Reading an antibody interface on a LuxR-related regulator

The binder covers a mostly helical surface on a LuxR C-terminal-related transcriptional regulator from Sutterellaceae, where arginines and acidic side chains lie among small nonpolar patches.

Target sequence: MNLYSQLTEHQKKVVSLVAKGLTCSIIGERLGKSRRTIERHRGNVLRILRVDTPEELNNILAQISNGS

Starting antibody Fv: VH: EVQLQQSGTVLARPGTSVKMSCKASGYSLTDYSMHWVKQRPGQGLEWIGSINAYRGSTNYKQKFKGKAKLTAVTSASTAYMEVNSLTNEDSAVYYCTRIRHWIGRDYWGQGTLVTVSA VL: DIQMTQTTSSLSASLGDRVTIGCRASQDLLLYSNWYQQKPDGAVRLLIYYNDDLESGVPSRFSGSGSGTHFSLTISNLEQEDIGTYFCHQNLSIHRTFGSGTKLEIK

Predicted starting complex, target first:
């Protein structure tokens, strides 16, 4: 029932790479998407997760790992 | 469309409390955290804390823990900040803001002036 | 908390000038530096986010640059409405911090 489970497989890939600190340009290269597309995906994922900062994102991801 | 409307100027005495409001329109208060920022006369912007109305959680800068209290009433689309035990150091303009982190714009309230005088 | 340092507190420039305002962070911010403008009437708006992305509705004469711990805001072709105070800001951590601000005046 967590917000992470609402993400698509592509959104999960994007969020994991954002959490590692990769730029949208590098993420785009890895996923075969433009930088602009990744920027849009990153914004949408962060809004879905209701997080404002990378610290909050990492906290959410750590909670999901511990609670699985 | 998106607007953050803050409550009016407060004249307060030392040792009292003030509760100010920030009414959000044009979006759901549960979709974005609300942040509060302090600015003393002639000084810069100082982050106080944030409230996530979806999770019901708050974060505070250490110096404001126990000094400021953030709440939200989602049915009224309104966030609140209460500042207790007022001193002259609390005289400031206080802003509420929806800080951009996603697709969309950053939005700031117009500020609430609080003046604490003996 | 992450410290944001703006060593220039005020700056005077002429219409049409190029102005650069600097900021240093106490640690690597990755992509998470931002620039805010506060108008003389107190109104605050975001100009630059993710180090160098321009917020919608902000004129293209504003640009951001830098990475890691050093960031700058550049205003090209300075206009009268650019009077105000400019703050750098970080959102890497939950506890946000702003620089002390750089007041821009036009001669």
């Amino acid at each position: 029932m967590n917000l992470y489970s609402q993400l698509t497989e592509h959104q999960k890939k994007v969020v994991s790479l954002v959490a590692k600190g990769l730029t949208c340009s590098i993420i785009g290269e890895r996923l075969g998407k433009s930088r602009r597309t990744i920027e849009r995906h990153r914004g949408n994922v962060l809004r879905i997760l209701r997080v404002d900062t990378p610290e909050e994102l990492n906290n959410i991801l750590a909670q999901i790992s511990n609670g699985s | 469309e998106v607007q953050l409307q803050q409550s009016g100027t407060v004249l307060a005495r030392p040792g009292t409390s003030v509760k100010m409001s920030c009414k959000a329109s044009g979006y759901s208060l549960t979709d974005y955290s609300m942040h509060w920022v302090k600015q003393r006369p002639g000084q810069g912007l100082e982050w106080i804390g944030s409230i996530n109305a979806y999770r019901g959680s708050t974060n505070y800068k250490q110096k404001f823990k126990g000094k400021a209290k953030l709440t939200a009433v989602t049915s009224a689309s309104t966030a609140y900040m209460e500042v207790n035990s007022l001193t002259n150091e609390d005289s400031a303009v206080y802003y509420c803001t929806r800080i951009r982190h996603w697709i969309g714009r950053d939005y700031w309230g117009q500020g609430t002036l609080v003046t604490v005088s003996a | 908390d992450i410290q944001m340092t703006q060593t220039t507190s005020s700056l005077s420039a002429s219409l049409g000038d190029r102005v650069t305002i600097g900021c240093r962070a106490s640690q690597d911010l990755l992509l998470y530096s931002n620039w805010y403008q506060q108008k003389p009437d107190g109104a605050v708006r975001l100009l630059i986010y993710y180090n160098d992305d321009l917020e919608s509705g902000v004129p293209s004469r504003f640009s951001g640059s830098g990475s890691g711990t050093h960031f700058s805001l550049t205003i090209s072709n300075l206009e009268q409405e650019d009077i105000g105070t400019y703050f750098c800001h970080q959102n890497l951590s939950i506890h946000r911090t702003f620089g002390s601000g750089t007041k821009l005046e036009i001669k």

Every structure here is a model, and every effect on binding is a computed judgment of the interface, with nothing measured. Binder residues carry HC (heavy chain) or LC (light chain), and unlabelled residues are the target's. Numbering is sequential along each chain. Each mutant is compared with the parent sequence, meaning the best design so far.

Q: Would you expect LC L31Y to loosen the binder's hold?

A: No, the predicted hold is about the same. In CDR-L1, leucine rests against Thr23. Tyrosine keeps that contact and adds hydrogen bonds to Arg42 and the Leu22 backbone, yet these bring no clear benefit. The parent sequence stays.

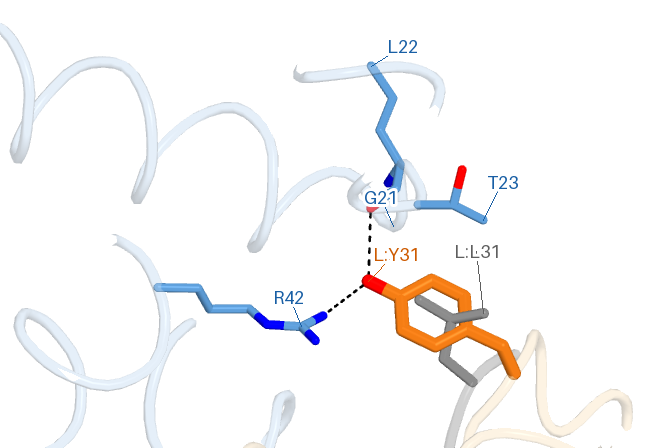
LC L31Y near Leu22, Thr23 and Arg42, with the old side chain gray, the new one orange and target residues blue. These views use one predicted model apiece and draw its polar contacts as dashes; the discussion ignores those that don't recur across predictions.

Q: Quick sanity check on LC D53N: gain, loss, or wash?

A: A large predicted gain. The CDR-L2 aspartate pairs with Arg35 but sits close to negatively charged Glu39. Neutral asparagine hydrogen-bonds to Glu39 instead, and LC Tyr50 gains a bond to the Cys24 backbone. Relieving the repulsion probably outweighs losing the salt bridge. This mutant becomes the parent sequence.

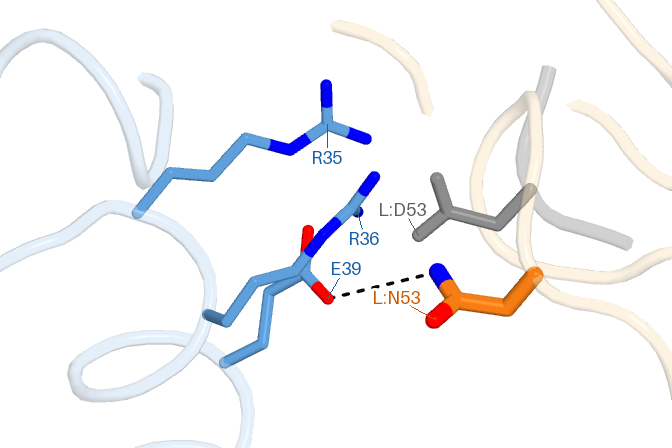
LC D53N with Arg35, Arg36 and Glu39.

Q: Is binding stronger or weaker with HC Y32L, HC R55K and LC N91L together?

A: Much weaker, by prediction. In the parent, HC Tyr32 lies against Arg47, HC Arg55 bonds to the Leu49 backbone and touches Ile60, and LC Asn91 only grazes the target. The mutant cannot be placed reliably, and no single mutation can be blamed.

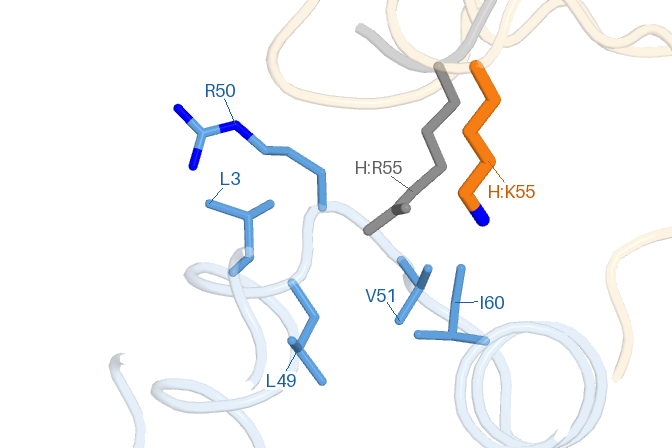
HC R55K laid onto the parent's pose, near Leu49, Arg50 and Ile60.

Q: Would you expect LC I94F to loosen the hold?

A: Yes, it loosens in the model. This CDR-L3 isoleucine packs against Glu55 and Glu56, with its backbone bonded to Glu55. Phenylalanine preserves all that and also reaches Asn59, so lost contacts do not explain the result.

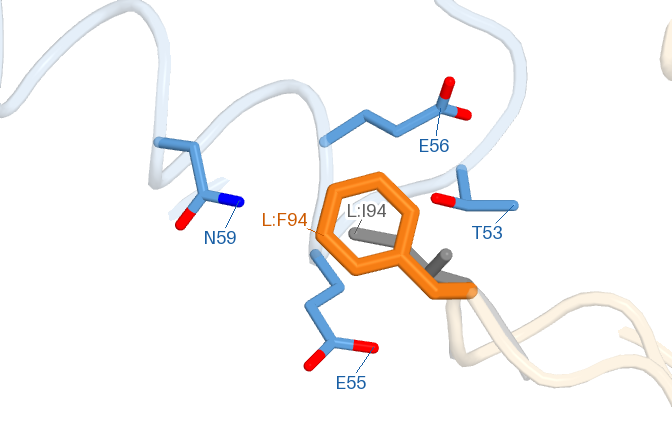
LC I94F with Glu55, Glu56 and Asn59.

Q: LC L92M: gain, loss, or wash?

A: A large computed loss. Both side chains touch Pro54 from CDR-L3, but in the mutant LC Tyr50 loses its grip on Cys24. Flexible methionine may seat the light chain less well than branched leucine.

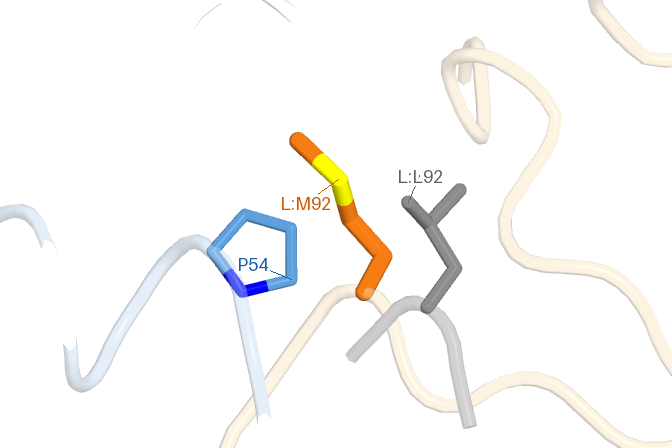
LC L92M against Pro54.

Q: Pick the word for LC Y32G, L92Y and S93G combined: stronger or weaker?

A: Far weaker, as predicted. LC Tyr32 normally hydrogen-bonds to Arg42 and joins LC Leu92 against Pro54, while LC Ser93 hardly meets the target. No dependable binding arrangement emerges. Removing the LC Tyr32 ring is a plausible cause, though this mutant does not isolate it.

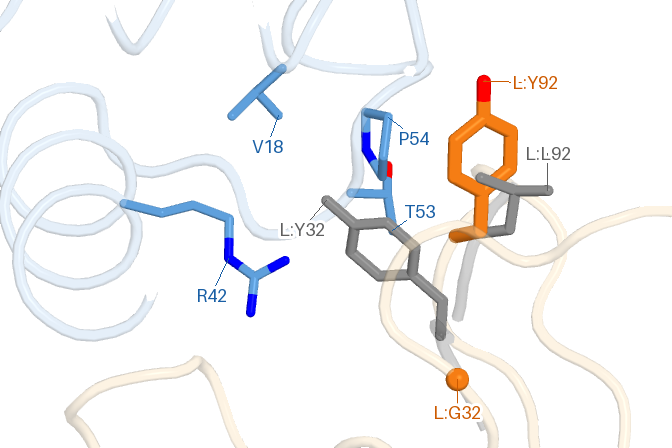
LC L92Y and Y32G laid onto the parent's pose, near Arg42 and Pro54.

Q: Would you expect LC L31F to loosen the hold?

A: Yes, the modelled hold loosens sharply. Leucine's contact with Thr23 disappears, and phenylalanine finds no lasting partner. Tyrosine was tolerated here, albeit in an earlier parent, so a ring may need a hydrogen-bonding tip to settle at this site.

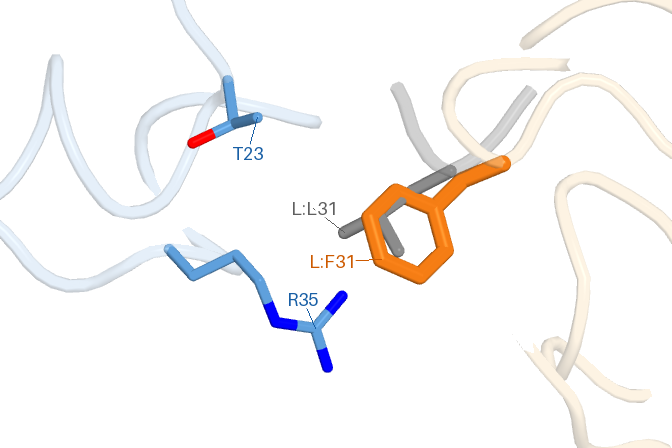
LC L31F with Thr23 and Arg35.

Q: Quick check on LC Y32A: gain, loss, or wash?

A: A large predicted loss, with no trustworthy placement on the target. Alanine is too short to replace tyrosine's packing against Arg42 and Pro54, and its side chain cannot hydrogen-bond. This single mutation points to LC Tyr32, in CDR-L1, as an anchor.

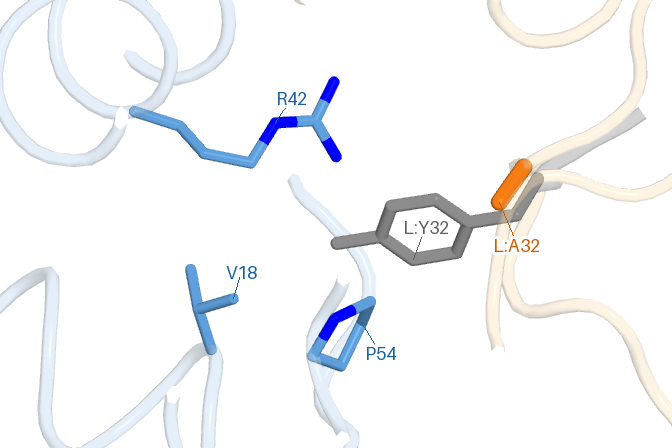
LC Y32A laid onto the parent's pose, near Val18, Arg42 and Pro54.

Q: Is the LC I94L mutant's binding stronger or weaker?

A: Neither; it is predicted to be about equal. Leucine reproduces isoleucine's contacts with Glu55 and Glu56, although HC Trp102 slips off Gly43. A similarly sized aliphatic side chain seems acceptable here. The parent sequence stays.

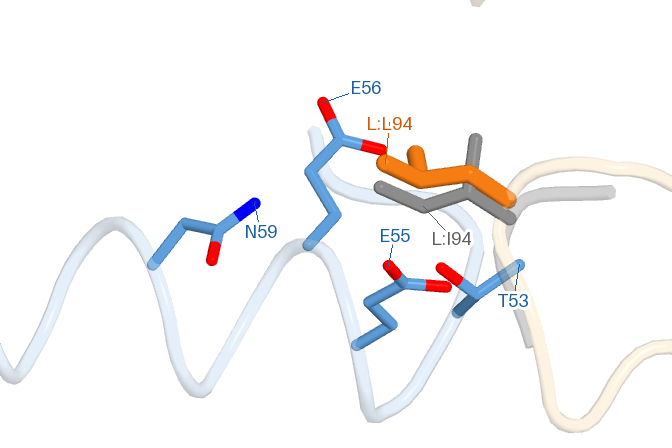
LC I94L with Glu55 and Glu56.

Q: Would you expect LC R96K to loosen the hold?

A: Yes, the computed hold loosens. The CDR-L3 arginine forms a salt bridge with Asp52, whereas lysine merely brushes Thr53. HC Ser33 picks up a hydrogen bond to Asp52, apparently too little to compensate. Arginine's longer reach and broad charged tip may suit this site better.

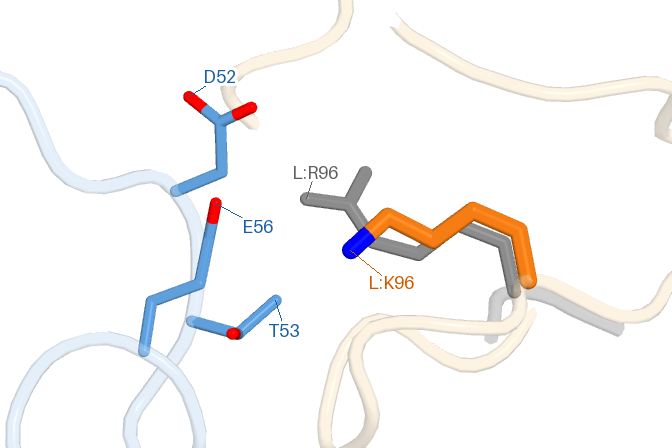
LC R96K with Asp52, Thr53 and Glu56.

Q: LC Y32R: gain, loss, or wash?

A: A large loss in the prediction, which finds no convincing way to seat the mutant. The tyrosine that engages Arg42 and Pro54 gives way to a flexible, positive side chain. Repulsion from Arg42 could add to the cost of losing the ring.

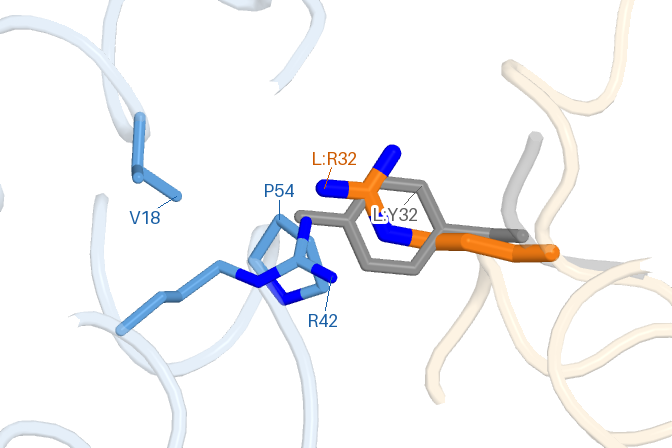
LC Y32R laid onto the parent's pose, near Arg42 and Pro54.

Q: Pick the word for LC L31Q binding: stronger or weaker?

A: Stronger, in the model. Glutamine packs against Thr23 as leucine does, and LC Asn53 gains a hydrogen bond to Arg36. Together with the tyrosine and phenylalanine results, this suggests that a polar tip is welcome here. This mutant becomes the parent sequence.

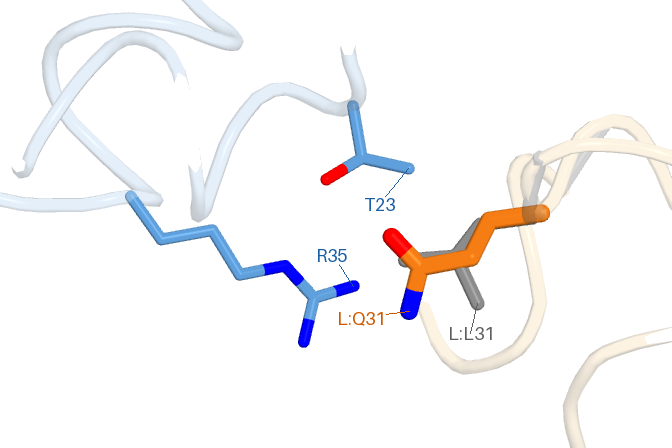
LC L31Q with Thr23 and Arg35.

Q: Would you expect LC I94F to loosen the hold of this new parent?

A: Yes, and the predicted drop is large. Contacts with Glu55 and Glu56 persist and HC Arg55 gains a bond to the Arg50 backbone, but LC Asn53 loses its bond to Glu39. Since leucine is tolerated, the bulkier ring may be shifting the light chain.

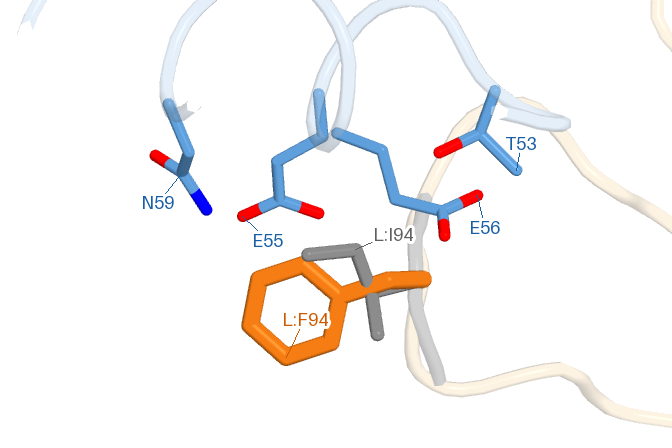
LC I94F with Thr53, Glu55 and Glu56.

Q: Quick check on HC S33N, R100F and W102Q together: gain, loss, or wash?

A: A predicted gain. In CDR-H1, HC Asn33 hydrogen-bonds to Asp52 and Glu56, where serine had no stable contact. In CDR-H3, HC Arg100 only skimmed Arg47 and Asp52, while phenylalanine packs against both, plus Gly43 and Leu46. HC Gln102 gives up tryptophan's packing on Gly43 and Asp52, keeps Leu46, and bonds to Arg42 and the Asp52 backbone.

The ring probably covers a nonpolar patch while the amides satisfy charged neighbors, but the credit cannot be divided. All three mutations enter the parent sequence.

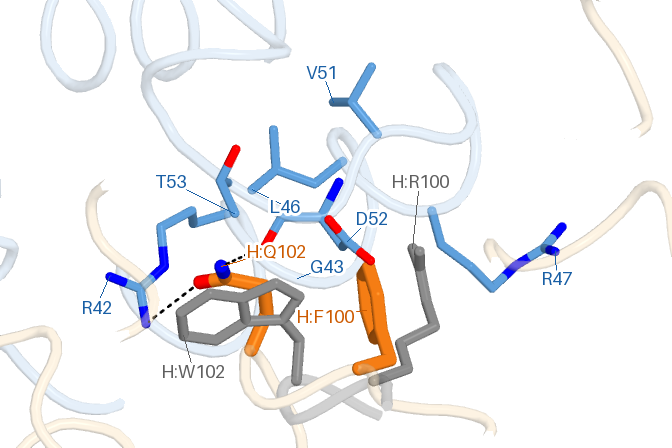
HC W102Q and R100F with Arg42, Gly43, Leu46, Arg47 and Asp52.

Q: Is binding stronger or weaker with HC Y54G, LC L92W and LC S93L?

A: Much weaker, as computed. Glycine abandons the CDR-H2 tyrosine's packing against Leu3 and Arg50. LC Trp92 still meets Pro54 and LC Leu93 now presses against Glu55, but HC Gln102 loses its bond to Arg42 and LC Tyr50 leaves Cys24. Lost packing and added bulk could both contribute.

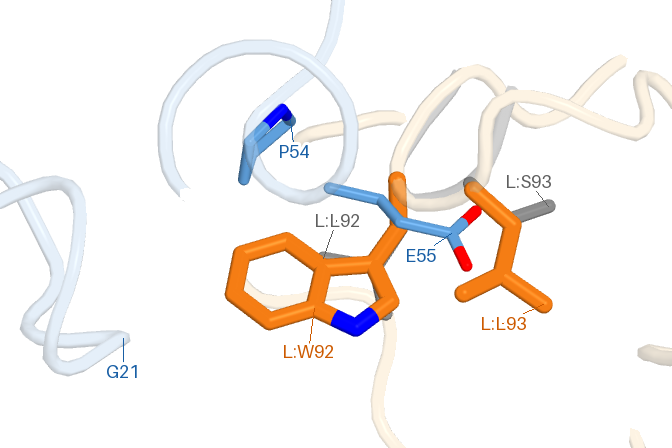
LC L92W and S93L with Pro54 and Glu55.

Q: Would you expect HC D31L, HC N52L and LC Y32E to loosen the hold?

A: Yes, the modelled hold loosens. The leucines remove HC Asp31's salt bridge with Arg50 and HC Asn52's bond to its backbone. LC Glu32 replaces tyrosine's hydrogen bond to Arg42 with a salt bridge and still touches Pro54. That exchange may be tolerable, but its separate effect is unknown.

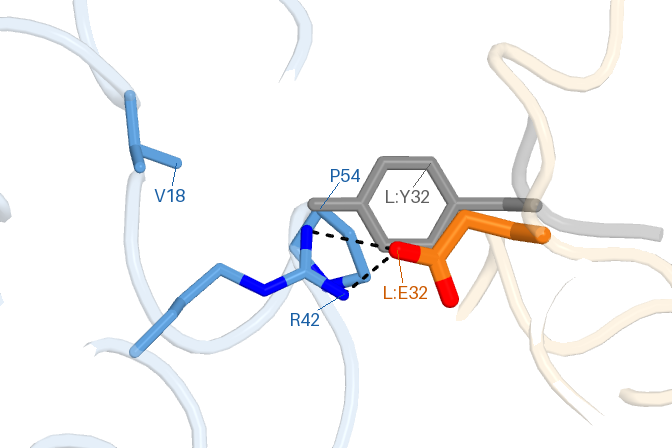
LC Y32E with Arg42 and Pro54.

Q: HC D31I, HC Y54F and LC D52P: gain, loss, or wash?

A: A predicted wash. HC Ile31 forfeits the Arg50 salt bridge, while HC Phe54 keeps tyrosine's packing against Leu3 and Arg50. LC Pro52 loses aspartate's bridges to Arg35 and Arg36 but also removes a negative charge near Glu39. With new hydrogen bonds from HC Thr30 to Arg50 and LC Asn51 to Arg35, the effects may cancel. The parent sequence stays.

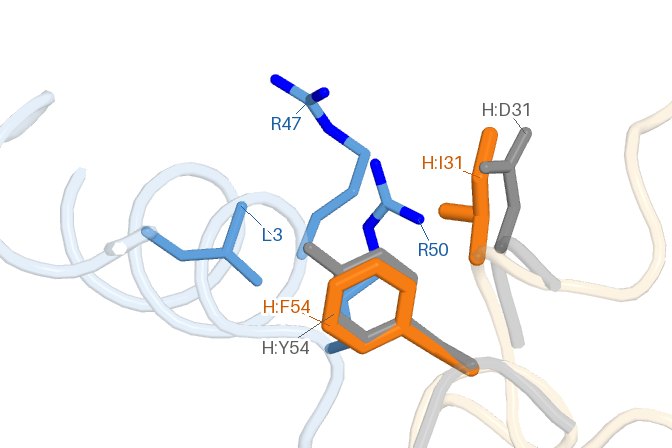
HC Y54F and D31I with Leu3, Arg47 and Arg50.

Q: Pick the word for HC R55K, LC L30I and LC R96K combined: stronger or weaker?

A: Weaker, by prediction. HC Lys55 loses arginine's bonds to the Leu49 and Arg50 backbone. LC Ile30 keeps leucine's Gly21 contact and adds Thr23. LC Lys96 retains the Asp52 salt bridge this time but loses the Thr53 packing. Either lysine could be responsible.

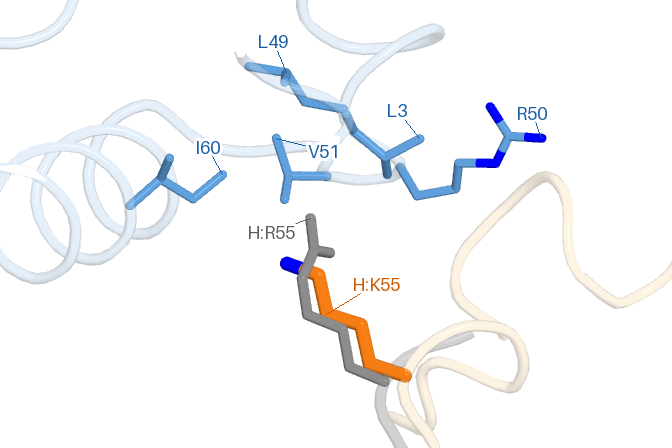
HC R55K with Leu49, Arg50 and Ile60.

The best design overall carries LC D53N and L31Q with HC S33N, R100F and W102Q. It is predicted to bind far better than the start, with a confidently modelled interface.

Final sequence: VH: EVQLQQSGTVLARPGTSVKMSCKASGYSLTDYNMHWVKQRPGQGLEWIGSINAYRGSTNYKQKFKGKAKLTAVTSASTAYMEVNSLTNEDSAVYYCTRIFHQIGRDYWGQGTLVTVSA VL: DIQMTQTTSSLSASLGDRVTIGCRASQDLLQYSNWYQQKPDGAVRLLIYYNDNLESGVPSRFSGSGSGTHFSLTISNLEQEDIGTYFCHQNLSIHRTFGSGTKLEIK

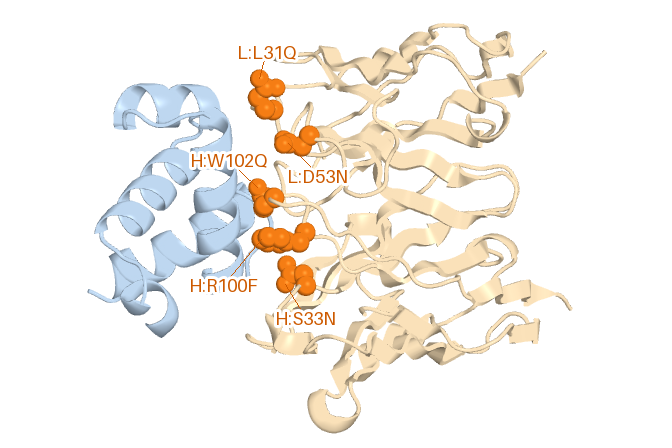
The final complex, with the target pale blue, the binder pale orange and side chains that differ from the start as orange spheres.

For this target, the predictions favor a light chain with tyrosine at LC 32 against Arg42 and Pro54, leucine at LC 92, isoleucine or leucine at LC 94, and arginine at LC 96 facing Asp52. Neutral amides suit LC 53 beside Glu39 and LC 31 beside Thr23.

On the heavy chain, they favor HC Asn33, Phe100 and Gln102 as a set, combining packing around Leu46 with hydrogen bonds to Asp52 and Arg42. Keeping a ring at HC 54 and arginine at HC 55 near Arg50 also looks prudent, though that evidence comes only from combined mutations.

The predictions argue against a negative charge at LC 53, a tiny or positive side chain at LC 32, phenylalanine at LC 31 or LC 94, methionine at LC 92, and lysine at LC 96.